# Tuning a nanobody against a rotifer DUF2891 protein

The target, a DUF2891 domain-containing protein from Bdelloidea (possibly one domain of it): MYRRFASLALSCVHREYPNKIAHVLVSDSDAQPPRQLTPAFYGCFDWHSAVHGHWLLARLARIDTTLAAECREALGKSFTKEKLLDEVKYISSDQRQTFERPYGLAWFLQLATELDEWAQEEKEITAEKRI

The starting nanobody: QVQLQESGGGLVQAGGSLRLSCTTSGLTSDDVILSWFRQAPGEEREFVGAINVSNGGADYADSVKGRFTISRDNAKNTFYLQMNSLKTEDTAVYYCAAVDLNVESFEEIRIYWGQGTQVTVSS

The site is largely helical. In the starting model, the binder covers a nonpolar stretch of the target that includes Val88, Leu105, Phe108, Leu109 and Ala112, and forms salt bridges with the target's Arg72, Arg101 and Asp116. Residues are numbered sequentially along each chain, without an antibody numbering scheme. All structures and binding outcomes here are computed, and none has been measured.

## 1. p.Ala50Gly/p.Val103Glu/p.Phe106Leu

Is this mutant predicted to strengthen or weaken binding?

Result: Predicted to weaken it greatly. In the starting design, Ala50 in CDR2 rests on target Leu105. In CDR3, Val103 grazes target Lys81, and Phe106 nestles among target Arg72, Leu75, Gly76, Phe79 and Leu115. Shrinking two packing side chains may leave gaps, but the mutant has no reliable pose to confirm this.

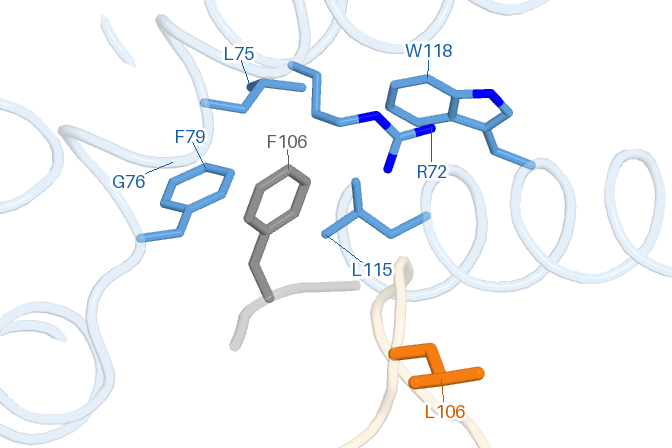
Overlaid on the lead's pose, p.Phe106Leu is shown near target Arg72, Phe79 and Leu115, with the old side chain gray, the new one orange and target residues blue. Here and below, any dashes link polar atoms that lie close in one sampled model; the text goes by what most predictions agree on, which may be fewer bonds.

## 2. p.Leu101Val/p.Glu107Ser/p.Arg110Tyr

Should these CDR3 mutations go into affinity maturation?

Result: No; predicted binding falls sharply. Binder Val101 keeps leucine's contacts with target Leu85 and Phe108 but trades Val88 for Leu84. The neutral Ser107 and Tyr110 give up salt bridges to target Arg72 and Asp116, respectively. Any of these changes could contribute.

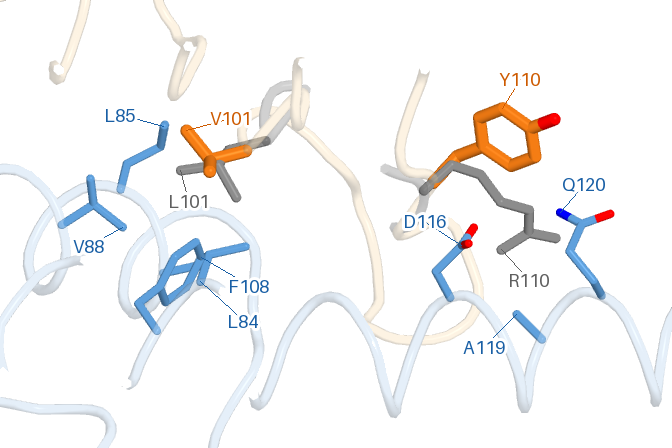
The mutations p.Leu101Val/p.Arg110Tyr are shown with target Leu84, Leu85, Val88, Phe108 and Asp116.

## 3. p.Ala50Thr/p.Asn55Asp/p.Glu107Asp

With these mutations, would the complex be more or less stable?

Result: Much less stable, by prediction. Binder Thr50 still meets target Leu105, and Asp107 still pairs with target Arg72. In CDR2, Asp55 keeps a hydrogen bond to target Ser92 but loses the one to the Lys89 backbone, plausibly because aspartate lacks asparagine's donor group. Binder Asp59 also lets go of target Leu105.

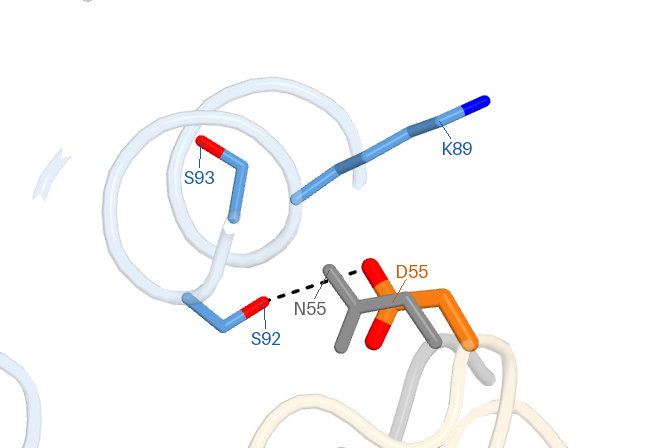
The mutation p.Asn55Asp is shown with target Lys89, Ser92 and Ser93.

## 4. p.Val99Glu/p.Ile109Asn/p.Arg110Ile

Is this CDR3 mutant expected to bind more tightly or more loosely?

Result: Far more loosely in the prediction, with no dependable pose. The lead's Val99 and Ile109 both lie against target Ala112, whose methyl group offers polar replacements nothing to bond with. Isoleucine at 110 also cannot form arginine's salt bridge to target Asp116.

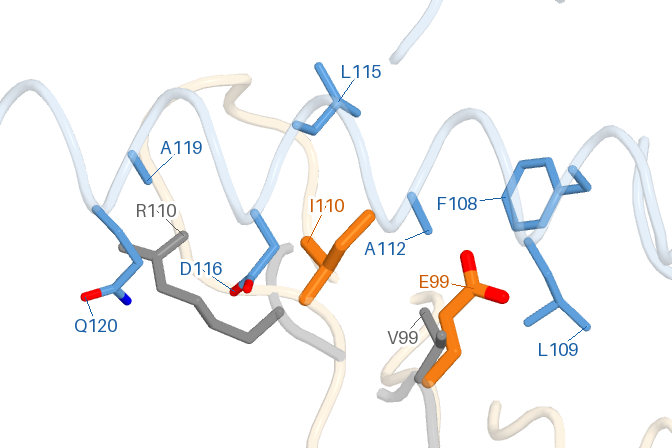
The mutations p.Val99Glu/p.Arg110Ile are overlaid on the lead's pose near target Leu109, Ala112 and Asp116.

## 5. p.Asp59Trp/p.Asn102Tyr/p.Val103Glu

Do these mutations merit a place in the next design?

Result: No; they seem to undermine predicted binding severely, and the model cannot place the binder with confidence. The lead's Asp59 in CDR2 pairs with target Arg101 and bonds to the backbone of target Leu105, while Asn102 in CDR3 bonds to target Lys81. Bulky aromatics may disrupt these links, though the effect of Glu103 cannot be separated out.

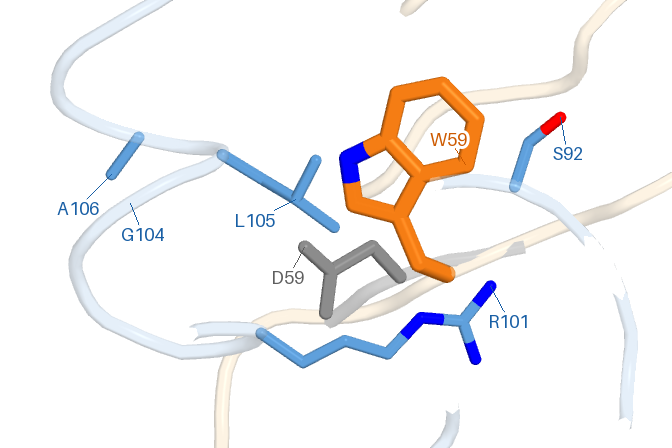
The mutation p.Asp59Trp is shown with target Arg101, Gly104 and Leu105.

## 6. p.Arg110Leu

Would leucine here make the complex more or less stable?

Result: Less stable, as modelled. Arginine's salt bridge with target Asp116 gives way to a faint touch on Asp116 and Gln120. Since the mutation stands alone, the lost charge pairing is a likely cause. Binder Lys65 also comes near the like-charged target Arg101.

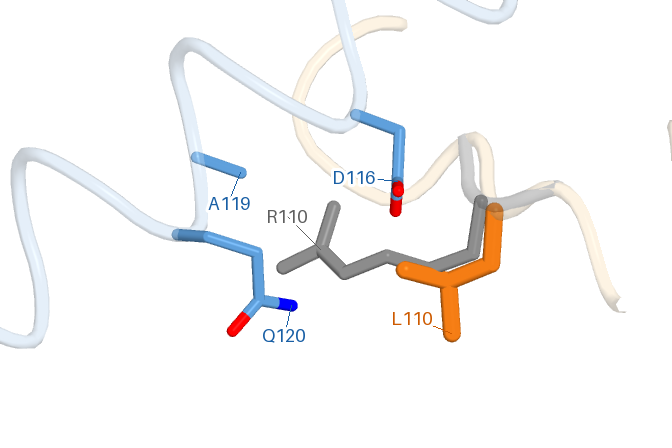
The mutation p.Arg110Leu is shown with target Asp116, Ala119 and Gln120.

## 7. p.Val99Asn

Is asparagine here predicted to strengthen or weaken binding?

Result: Predicted to weaken it. Valine sits snugly against target Ala112, whereas asparagine only brushes it. A polar amide probably suits this nonpolar surface poorly. Binder Lys65 again approaches target Arg101.

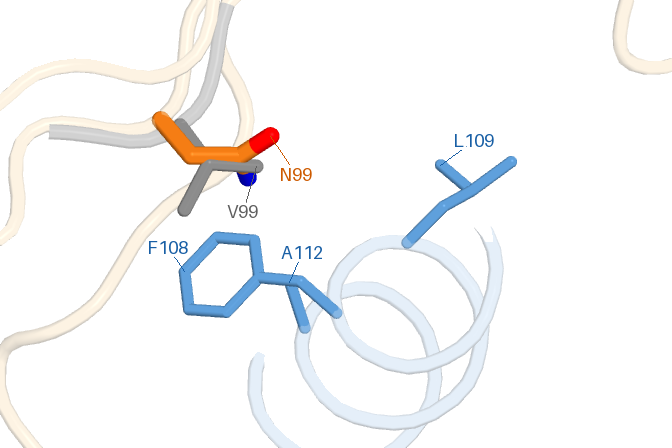
The mutation p.Val99Asn is shown with target Phe108, Leu109 and Ala112.

## 8. p.Phe106Tyr/p.Ile109Tyr/p.Ile111Thr

Should this CDR3 set go into affinity maturation?

Result: No; expected binding drops steeply, and no trustworthy pose emerges. The ring at 106 gains a hydroxyl, a large aromatic replaces the isoleucine beside target Ala112, and a smaller residue replaces the one against target Asp116. Crowding or lost packing is possible, but no single mutation can be blamed.

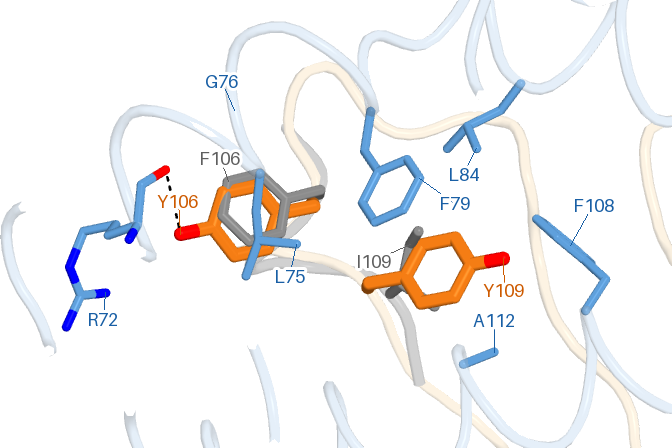
The mutations p.Phe106Tyr/p.Ile109Tyr are shown with target Arg72, Leu75, Phe79, Phe108 and Ala112.

## 9. p.Glu104Asp

Would this shorter acid make the complex more or less stable?

Result: About equally stable in the prediction, so the starting design remains the current lead. Neither acid at this CDR3 position holds a lasting contact with the target. Binder Lys65 nears target Arg101 here too, so that approach alone probably does not explain mutants 6 and 7.

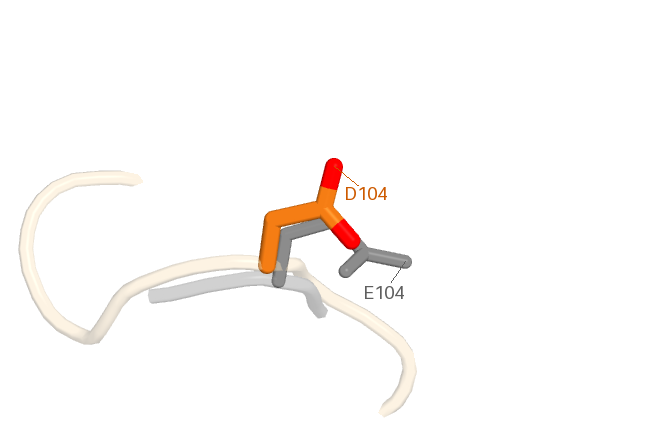
The mutation p.Glu104Asp is shown, with no target residue near enough to draw.

## 10. p.Asn52Phe/p.Val99Pro/p.Phe106Tyr

Is this mutant predicted to strengthen or weaken binding?

Result: Predicted to strengthen it, and it becomes the current lead. In CDR2, Phe52 gives up asparagine's contacts with target Val88 and Ser92 to lie against Ile91, Arg101 and Leu105. Binder Ser54 and Asn55 find new hydrogen bonds to the backbone of target residues 91–93.

Pro99, still nonpolar, moves from target Ala112 to Leu109. Tyr106 keeps phenylalanine's contacts, reaches target Trp118 and hydrogen-bonds to target Arg72. Broader packing may explain the gain, but the credit belongs to the set.

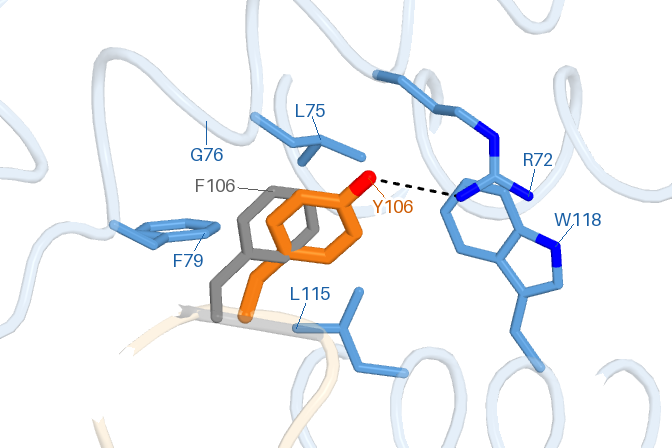
The mutation p.Phe106Tyr is shown with target Arg72, Leu75, Phe79, Leu115 and Trp118.

## 11. p.Ile33Arg/p.Phe52Tyr/p.Ala58Gly

Are these mutations worth carrying forward?

Result: No; predicted binding suffers badly, and the pose becomes uncertain. Ile33 in CDR1 lies on target Phe108 and Leu109, where arginine's charge would probably be costly to bury. Tyr52 adds a hydroxyl to a ring that lies near target Ile91 and Leu105, and Gly58 may loosen CDR2 where alanine skims target Gln97 and Arg101.

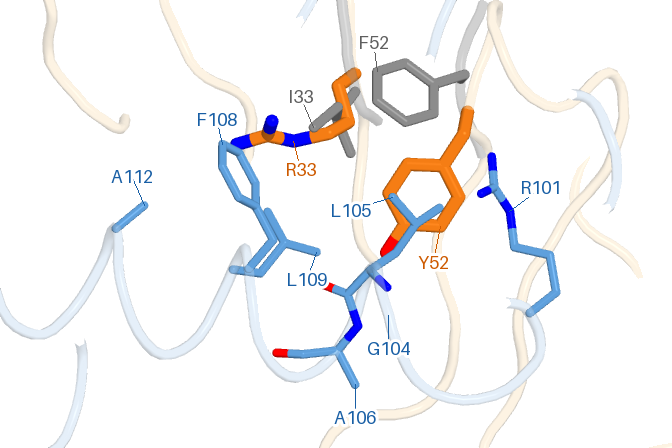
The mutations p.Ile33Arg/p.Phe52Tyr are overlaid on the lead's pose near target Arg101, Leu105, Phe108 and Leu109.

## 12. p.Ser105Gly

Would glycine here make the complex more or less stable?

Result: More stable, as computed, and this mutant becomes the current lead. Serine and glycine at this CDR3 position both merely graze target Phe79. However, binder Glu104 gains a backbone-to-backbone hydrogen bond with target Lys81, and binder Asp59 bonds to the backbone of target Tyr103. Glycine's flexibility may let the loop settle better.

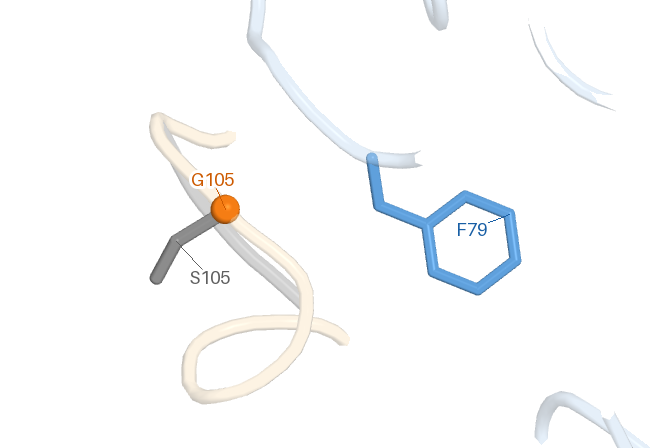
The mutation p.Ser105Gly is shown with target Phe79.

## 13. p.Ser54Pro/p.Val103Ile/p.Glu107Gln

Is this mutant expected to bind more tightly or more loosely?

Result: More loosely, by prediction. Binder Pro54 exchanges a hydrogen bond to the target Ser92 backbone for packing on that residue. Ile103 presses more fully on target Leu84, while Gln107 loses the salt bridge to target Arg72. Binder Leu101 also leaves target Val88, and Glu104 loses its backbone bond to target Lys81, hinting that CDR3 shifts.

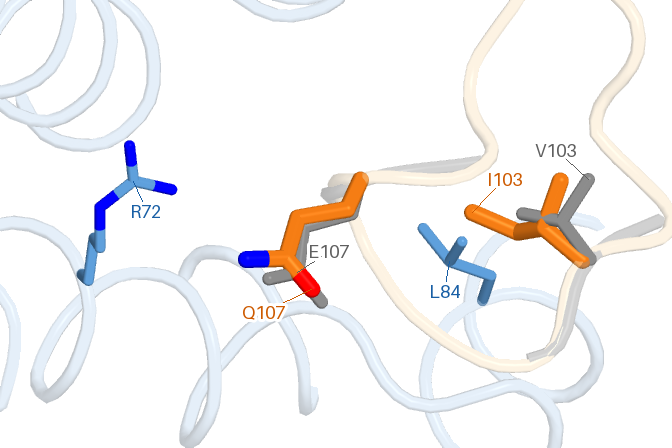
The mutations p.Val103Ile/p.Glu107Gln are shown with target Arg72 and Leu84.

## 14. p.Ser54Pro/p.Pro99Val/p.Glu107Gln

Should this combination go into affinity maturation?

Result: Yes; it seems to boost predicted binding and becomes the current lead. Binder Pro54 again rests on target Ser92, and Gln107 again forgoes the salt bridge. The restored Val99 returns to target Ala112. Binder Ile33 gains target Leu105, and CDR2 adds hydrogen bonds to target Arg96 and Arg101, although some contacts with target Tyr103 go.

The two mutations shared with mutant 13 are thus tolerable in this setting. The difference could come from restoring Val99, keeping Val103, or both.

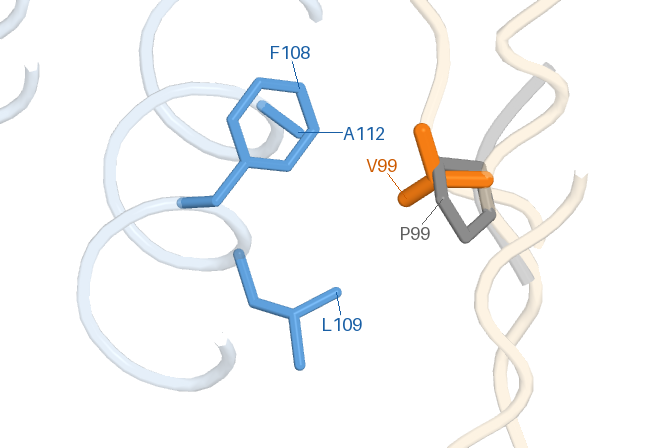
The mutation p.Pro99Val is shown with target Phe108, Leu109 and Ala112.

## 15. p.Tyr106Phe

Would returning to phenylalanine make the complex more or less stable?

Result: Much less stable in the prediction. Phenylalanine touches the same target residues as tyrosine and even adds a backbone bond with target Phe79. Elsewhere, binder Ile33 trades target Leu105 for Val88, and Phe52 trades target Ile91 for Lys89. The contacts do not explain so large a drop, since tyrosine's earlier hydrogen bond to target Arg72 is already absent in the current lead.

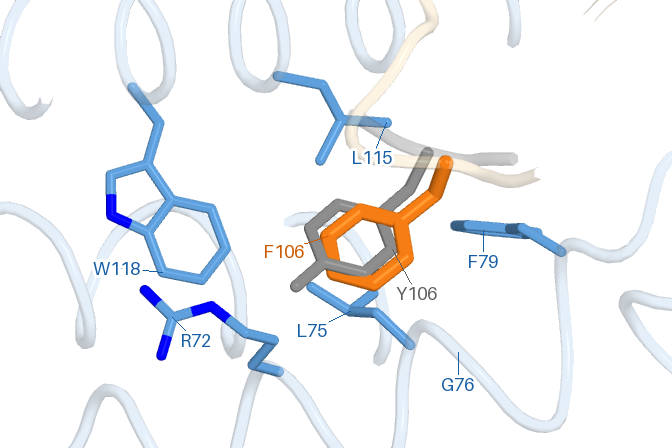
The mutation p.Tyr106Phe is shown with target Arg72, Leu75, Phe79, Leu115 and Trp118.

## What this target wants from a binder

The best design is mutant 14, carrying p.Asn52Phe/p.Ser54Pro/p.Ser105Gly/p.Phe106Tyr/p.Glu107Gln. Its interface is confidently modelled, and it is predicted to bind far better than the starting nanobody.

Its sequence: QVQLQESGGGLVQAGGSLRLSCTTSGLTSDDVILSWFRQAPGEEREFVGAIFVPNGGADYADSVKGRFTISRDNAKNTFYLQMNSLKTEDTAVYYCAAVDLNVEGYQEIRIYWGQGTQVTVSS

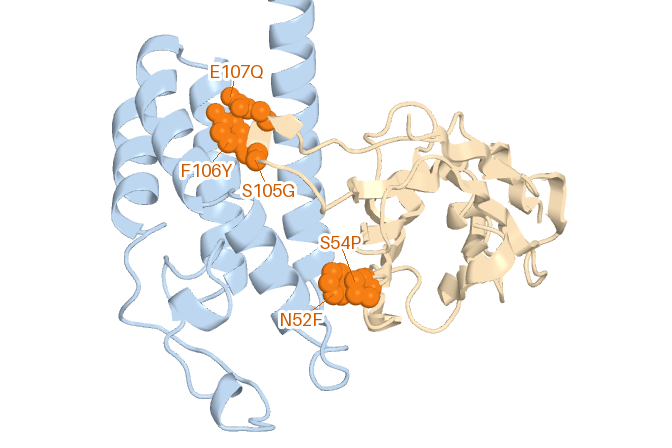
The final complex shows the target in pale blue, the binder in pale orange and the side chains that differ from the start as orange spheres.

The predictions favor nonpolar cover for target Val88, Leu105, Phe108, Leu109 and Ala112, supplied by binder Ile33, Phe37, Phe47, Ala50, Phe52, Val99, Leu101 and Ile109. They prefer tyrosine to phenylalanine at binder 106, among target Leu75, Phe79, Leu115 and Trp118, with flexible glycine just before it.

At the edges, the best model uses binder Asn55 to bond to the target backbone, Asp59 to pair with target Arg101, and Asn102 and Glu104 to engage target Lys81. The salt bridge from binder 107 appears dispensable. Arginine at binder 110 is favored over leucine, although its bridge to target Asp116 is absent from the final model.

The predictions most directly discourage asparagine at binder 99, leucine at 110 and a return to phenylalanine at 106. They also suggest avoiding charges against the nonpolar stretch and bulk at binder 59 or 109, though that evidence comes only from combined mutations.